# A nanobody against single-stranded DNA-binding protein

The target is single-stranded DNA-binding protein: MANLNKVMLIGNLTADPELRYTPSGQAVCDLRIAVNNKYKTQTGEWKEDPCFLNVTVWARQAEYCAEYLKKGRSIFVEGRLKMNTWTSKEGQKRTGYSVNAQTVQFLDAKGTGGGGHAAPSAEPPASDEPGPAPDNQSAGPDEEIPF

The starting design is a 126-residue nanobody: EVQLVESGGGVVQPGGSLRLSCAASGFTDIIPTSYWYRQAAGIERELIASIFRNGGTYYVDSVKGRFTISRDNSENTMYLQMNSLRAEDTGLYYCAKLKDLSVPILREDDPIEPVWGQGTLVTVSS

The predicted pose of the binder on its target:
């Protein structure tokens, strides 16, 4: 027994899928999702605590995601957690996490994307660091700050 | 039923140009993601260019700068303009399109084949 790395998520896209190709010709699609966590405060009030994540989908599956998904759509994802590291414009080492998808299931029926369970209107927090450039082999979220 | 028919292939000298066409019929979606593949003798088909629903494009390095993929939405036709042709561009050229999903589950280990045309032959020789 060596290890286990498995993540299962249901969430809504906070942006349209971003399809790109690596220099080696592989398709890559970035899906930005919000996974909402609802909890009750000590005063009995219900609050929402969204978790924003980037999901990376590869190959033909990436092309299908880009073709069929839109901002607001609901998906199930099963995959592996991936740590990304990079150096900021200021020279600082940054670390972020994304999910490499193994399974993506489209959960909306009859084209109800963008419905009442759409992610909060705010995009994932954009740090001072932009995400990976297009047509680059770097994976991870657009706002991700590797390392 | 979706049907794809390529045309425009032929014999051309090195350095020459050809324009391939892919006419589509039976489509319910006028502008799905579409592809050009080529197959040289004895080799598996290789993706060479894509045009996505949003109009973005992708090219493999060996054709980048020489080939241009485009489409005419009003005629439901896709094109591949091939310039500065080389002997290694010789092969059977297929258009292909992303097919509709019948099952909305995507797995990394499941092969998913596009809808294919019949192919048009391009020969680059002096």
């Amino acid at each position: 027994m060596a290890n286990l790395n498995k993540v299962m998520l249901i969430g809504n896209l906070t942006a349209d899928p971003e399809l790109r190709y690596t220099p080696s010709g592989q398709a890559v699609c970035d899906l930005r999702i919000a996974v909402n966590n609802k909890y009750k405060t000590q005063t009995g009030e219900w609050k929402e605590d969204p978790c924003f994540l980037n999901v990376t989908v590869w190959a033909r599956q990436a092309e299908y995601c880009a073709e069929y998904l839109k901002k607001g759509r609901s998906i199930f994802v099963e995959g592996r957690l991936k740590m990304n590291t990079w150096t900021s414009k200021e020279g600082q080492k940054r670390t972020g996490y994304s999910v490499n998808a193994q399974t993506v299931q489209f959960l909306d029926a009859k084209g109800t994307g963008g419905g009442g369970h759409a992610a909060p209107s705010a995009e994932p927090p954009a740090s001072d660091e932009p995400g990976p450039a297009p047509d680059n082999q770097s994976a991870g979220p657009d706002e991700e700050i590797p390392f | 039923e979706v049907q794809l028919v390529e045309s425009g292939g032929g014999v051309v000298q090195p350095g020459g140009s050809l324009r391939l066409s892919c006419a589509a019929s039976g489509f319910t979606d006028i502008i799905p993601t579409s592809y050009w593949y080529r197959q040289a003798a004895g080799i598996e088909r290789e993706l060479i260019a894509s045009i996505f629903r949003n109009g973005g494009t992708y090219y493999v390095d060996s054709v980048k700068g020489r080939f241009t993929i485009s489409r005419d939405n009003s005629e439901n036709t896709m094109y591949l303009q091939m310039n500065s042709l080389r002997a290694e561009d010789t092969g059977l050229y297929y258009c292909a399109k992303l097919k509709d999903l019948s099952v909305p589950i995507l797995r990394e280990d499941d092969p998913i084949e596009p809808v294919w045309g019949q192919g048009t032959l391009v020969t680059v020789s002096s």

All structures and binding effects here are computed, and none is measured. Numbering is sequential along each chain, with no antibody scheme.

The nanobody lays its long CDR3 across a target helix and the neighboring strand. Binder Pro104, Leu106 and Glu108 pair backbone to backbone with that strand, while binder Leu98, Leu101, Leu106 and Ile112 gather around target Tyr64. CDR1 hydrogen-bonds to Glu63 and Glu67 on the target helix, and CDR2 reaches target Leu19 and Tyr21. Each design is compared with the parent sequence, meaning the best so far.

## 1. Phe52 to Leu, Glu108 to Pro, Asp110 to Glu

In this binder, the three edits together leave predicted binding about the same. Leu52 keeps target Leu19 but loses Tyr21. Pro108 gives up a salt bridge to target Arg80 and a backbone hydrogen bond to target Gln102, and Glu110 releases target Gln61. The contacts do not explain why these losses cost so little. The parent sequence stays.

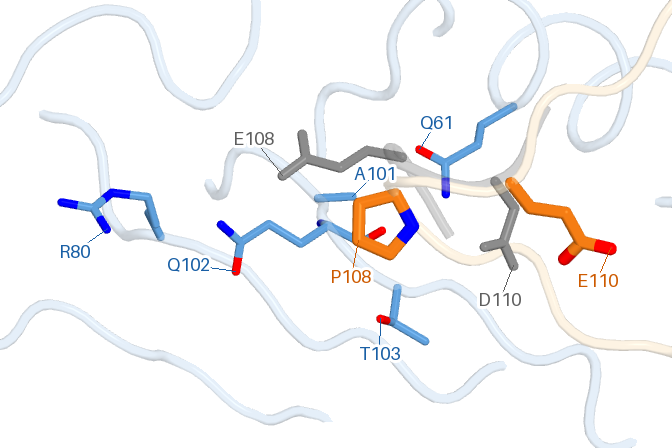
Glu108 to Pro and Asp110 to Glu near target Gln61, Arg80 and Gln102, with old side chains gray, new ones orange and target residues blue. Throughout, dashed lines are the polar contacts of just the one model drawn; the text goes by what most predictions agree on, which may be fewer bonds.

## 2. Tyr58 to Ser, Asp100 to Met, Leu106 to Met

Following these edits, modelled binding is reduced. In the parent, Tyr58 rests on target Tyr21, Asp100 hydrogen-bonds to target Tyr68, and Leu106 sits among target Gln61, Tyr64 and Phe106. The variant cannot be placed reliably, and no single edit can be blamed.

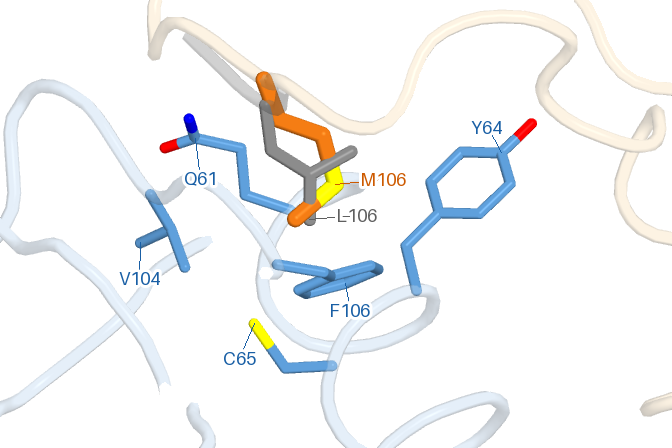
Leu106 to Met among target Gln61, Tyr64, Val104 and Phe106.

## 3. Phe52 to Arg, Ile112 to Leu, Pro114 to Leu

Carrying these edits, the binder is expected to attach far more firmly. Arg52 still lies against target Leu19 and trades the Tyr21 contact for a salt bridge to target Glu63 and a hydrogen bond to its backbone. Arginine plausibly suits this spot, offering a nonpolar stem and a positive tip. Leu112 keeps target Arg60 and exchanges Tyr64 for Glu63, while Leu114 loses proline's contact with target Arg60. This design alone cannot apportion the credit, and all three edits enter the parent sequence.

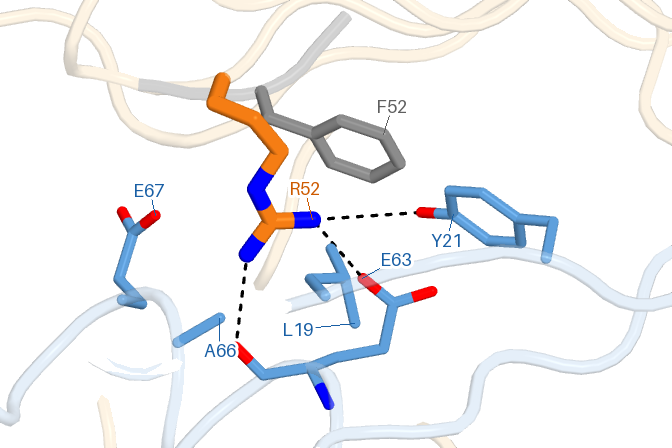
Phe52 to Arg beside target Leu19, Tyr21 and Glu63.

## 4. Arg53 to Pro

Predicted binding after Arg53 to Pro: reduced. The arginine lies along target Glu67 and forms a salt bridge with it, whereas proline only grazes it. Losing that charge pair is the likely cost, though proline may also constrain CDR2 unfavorably.

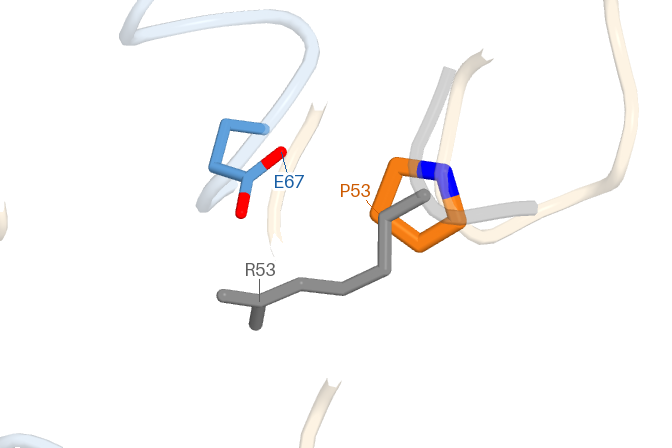
Arg53 to Pro beside target Glu67.

## 5. Leu114 to Pro

For the Leu114 to Pro variant, the computed verdict is an improved binder. Leucine has no lasting contact, while proline, the starting residue, settles against target Arg60. Binder Ile31 also meets the target helix, although Thr33 and Leu98 lose some contacts there. This suggests that design 3 owes its gain to Arg52, Leu112 or both. Pro114 is carried forward.

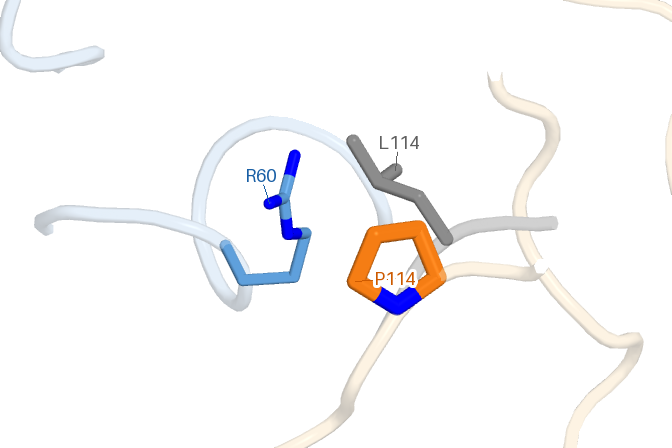
Leu114 to Pro beside target Arg60.

## 6. Leu112 to Asn

In this binder, Leu112 to Asn reduces predicted binding. In the current parent, leucine spans target Arg60, Gln61 and Tyr64. Asparagine retains only the tyrosine, and binder Ile31 leaves the helix. A polar amide seems a poor substitute for nonpolar cover here.

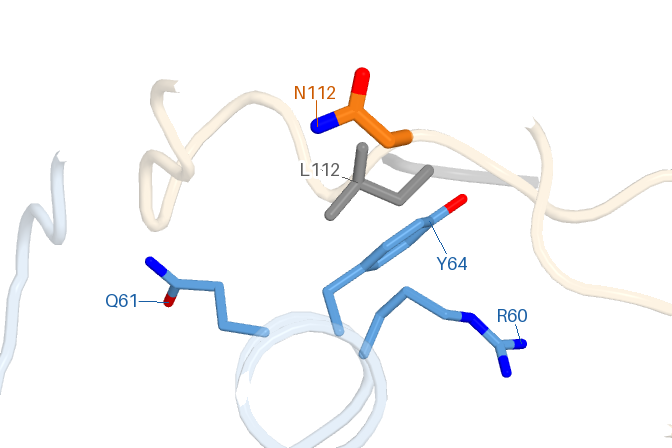
Leu112 to Asn beside target Arg60, Gln61 and Tyr64.

## 7. Leu101 to Pro

Following Leu101 to Pro, modelled binding falls sharply. Leucine touches target Tyr64 and Tyr68 and hydrogen-bonds to the latter through its backbone. Proline, which is shorter and has no amide hydrogen, keeps only the packing against Tyr68. These losses, along with those of binder Ile31's contacts, probably contribute to the drop.

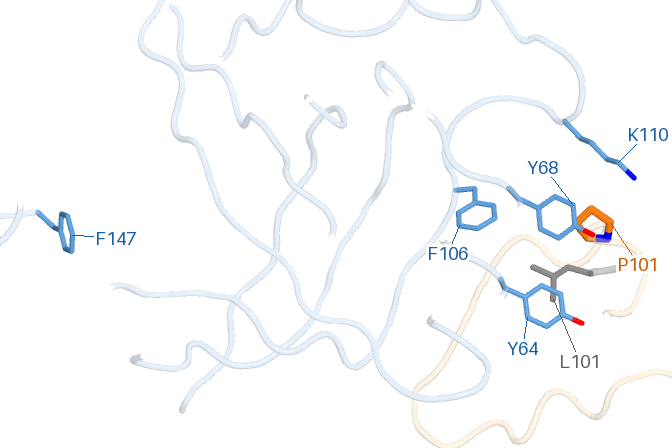
Leu101 to Pro near target Tyr64, Tyr68 and Phe106.

## 8. Asp109 to Tyr

Carrying Asp109 to Tyr, the binder is predicted to attach much less firmly. The aspartate merely brushes target Gln61, and the variant has no dependable pose, so contacts cannot explain the result. Aspartate may help shape this stretch of CDR3.

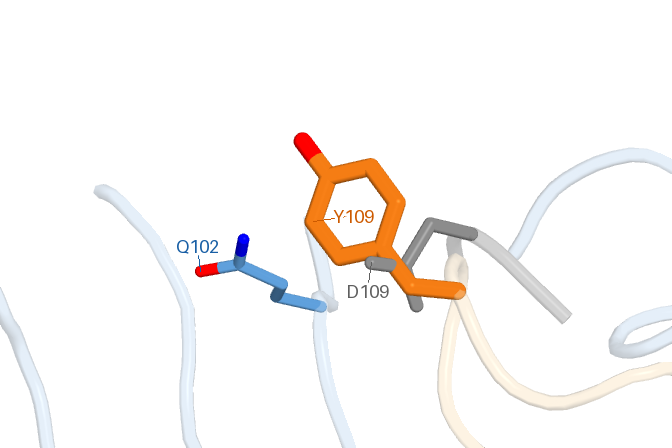
Asp109 to Tyr near target Gln102.

## 9. Thr33 to Arg

Expected binding after Thr33 to Arg: weaker. Threonine hydrogen-bonds to target Glu67. Arginine makes a salt bridge there and also reaches target Glu63, but binder Ile31 loses target Tyr64, Glu67 and Tyr68. Accommodating the larger side chain in CDR1 may cost more than the charge pair returns.

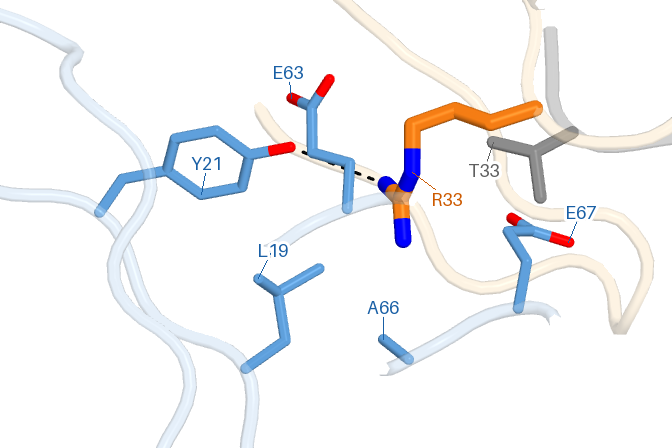
Thr33 to Arg near target Glu63, Ala66 and Glu67.

## 10. Leu98 to Lys

The Leu98 to Lys variant is predicted to be a badly impaired binder. Leucine rests against target Arg60 and Tyr64. Lysine keeps the tyrosine and pairs with target Glu63, but binder Tyr37 loses its hydrogen bond to target Arg60 and binder Glu108 its salt bridge to target Arg80. Placing a positive charge in this packed site beside an arginine is probably expensive.

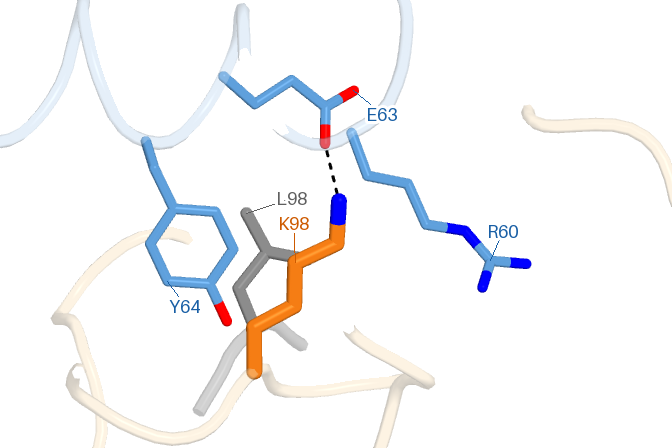
Leu98 to Lys among target Arg60, Glu63 and Tyr64.

## 11. Asp100 to Pro

In this binder, Asp100 to Pro boosts predicted binding. The hydrogen bond to target Tyr68 disappears and proline scarcely reaches that ring, but neighboring binder Leu101 now meets target Phe106. Proline may hold the loop in a shape that seats the leucine better. Pro100 joins the parent sequence.

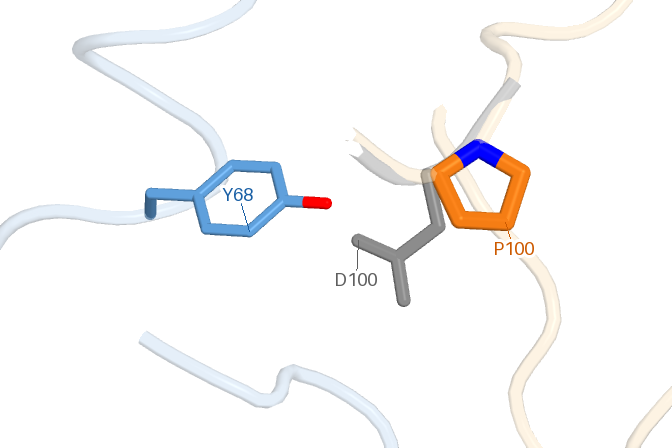
Asp100 to Pro beside target Tyr68, with the old binder superimposed on the new pose.

## 12. Leu101 to Phe

Following Leu101 to Phe, computed binding is greatly reduced. Both residues touch target Tyr64, Tyr68 and Phe106 and make the backbone hydrogen bond to Tyr68, so the contacts offer no explanation. A larger, flat ring may simply fit less well among these aromatics.

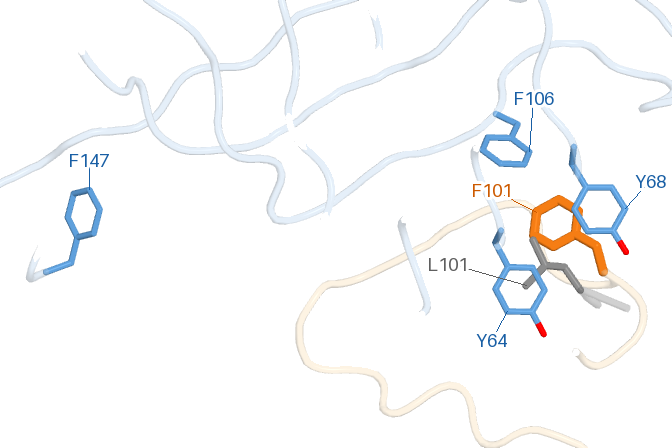
Leu101 to Phe among target Tyr64, Tyr68 and Phe106.

## 13. Arg107 to His

Carrying Arg107 to His, the binder is expected to hold on far less firmly. Arg107 sits in the strand-pairing segment, its backbone hydrogen-bonded to target Gln61. Histidine could in principle do the same, and without a trustworthy pose for the variant the cause remains open.

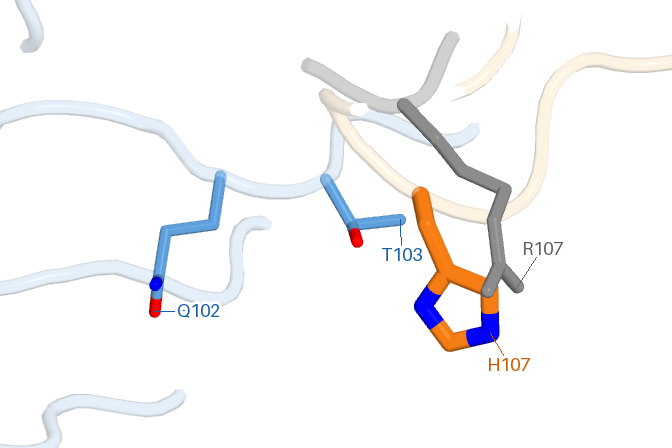
Arg107 to His near target Gln102 and Thr103, with the variant superimposed on the earlier design's pose.

## 14. Leu101 to Asn

Predicted binding after Leu101 to Asn: much weaker. Asparagine stays on target Tyr68, backbone hydrogen bond included, but loses target Tyr64 and Phe106. Binder Pro104 also stops packing against that phenylalanine. The hydrogen bond apparently cannot make up for the missing nonpolar contact.

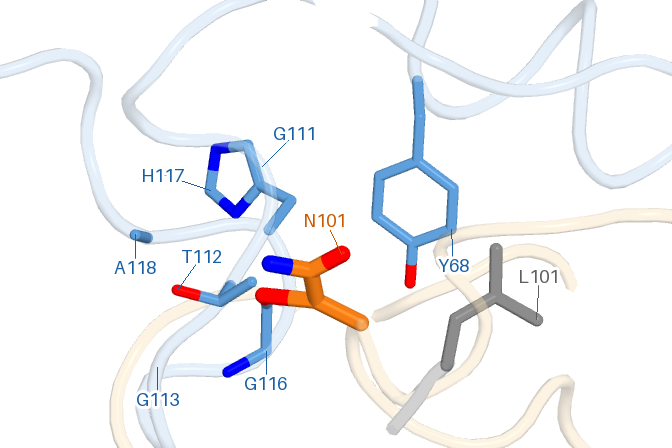
Leu101 to Asn near target Tyr68, Gly111 and Thr112.

## 15. Leu101 to Pro

For Leu101 to Pro, now next to Pro100, the modelled verdict is a severely impaired binder. Proline touches both target Tyr64 and Tyr68 this time, but loses target Phe106 and the backbone hydrogen bond. Taken together, the variants at this position suggest that leucine's particular size and shape matter.

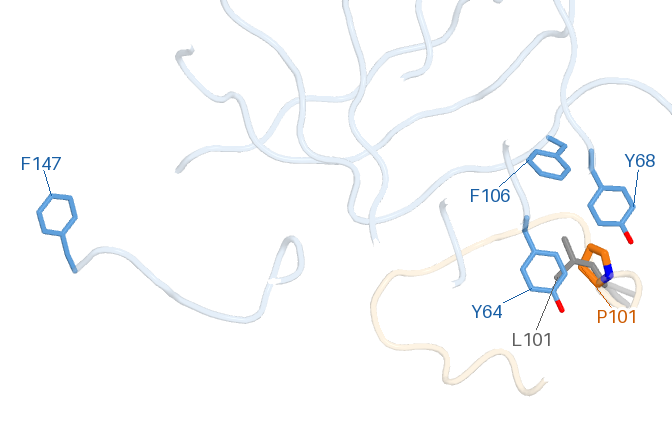
Leu101 to Pro beside target Tyr64, Tyr68 and Phe106.

## 16. Tyr35 to Val

In this binder, Tyr35 to Val sharply reduces predicted binding. The CDR1 tyrosine lies against target Glu63 and hydrogen-bonds to it. Valine does neither, only skimming target Tyr21, and the nanobody shifts on the target. Tyrosine's reach and hydroxyl probably help set the orientation.

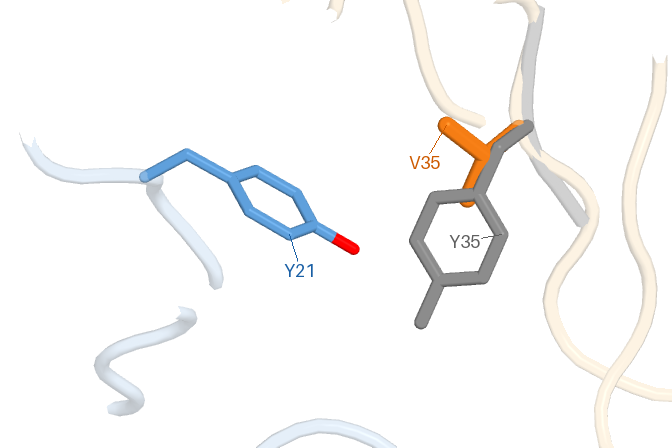
Tyr35 to Val near target Tyr21, with the old binder superimposed on the new pose.

## 17. Val103 to Glu

Following Val103 to Glu, computed binding is essentially unaltered. Neither residue makes a lasting target contact from this CDR3 position, which likely explains why a charge is tolerated. The parent sequence keeps valine.

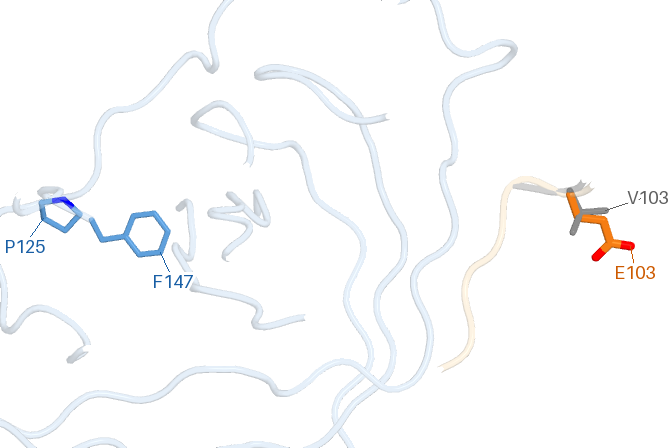
Val103 to Glu with target Pro125 and Phe147.

## What this target wants

The best design overall is design 11: EVQLVESGGGVVQPGGSLRLSCAASGFTDIIPTSYWYRQAAGIERELIASIRRNGGTYYVDSVKGRFTISRDNSENTMYLQMNSLRAEDTGLYYCAKLKPLSVPILREDDPLEPVWGQGTLVTVSS

It differs from the start by Phe52 to Arg, Asp100 to Pro and Ile112 to Leu. Its predicted binding is far better, and its interface is modelled with confidence.

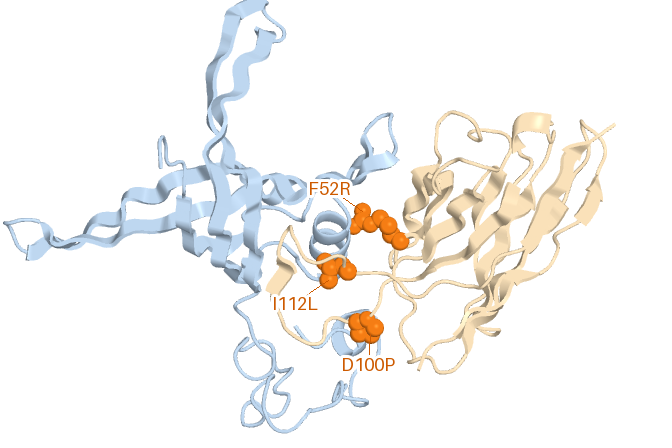
The whole final complex, with the target pale blue, the binder pale orange and side chains that differ from the start as orange spheres.

The predictions favor a CDR3 that pairs its backbone with the target strand from Gln102 to Phe106 and surrounds target Tyr64 with aliphatic side chains. Leucine is preferred at binder positions 98, 101 and 112, and Leu106 belongs to the same cluster, though it is never edited alone. Proline is favored at binder positions 100 and 114, but not at 53 or 101.

Along the helix's acidic face, the predictions favor binder Tyr35 on target Glu63 and the small binder Thr33 on target Glu67. The best design also has Arg52 and Arg53, although the first is never tested separately and neither keeps its salt bridge in the final model.

The models argue against replacing the tested leucines with polar or charged residues, putting phenylalanine at binder position 101, shortening Tyr35 to valine, or gaining a salt bridge at the expense of packing. Sparse contact is no guarantee of freedom either: binder position 103 accepts glutamate, but binder Arg107 and Asp109 are best kept.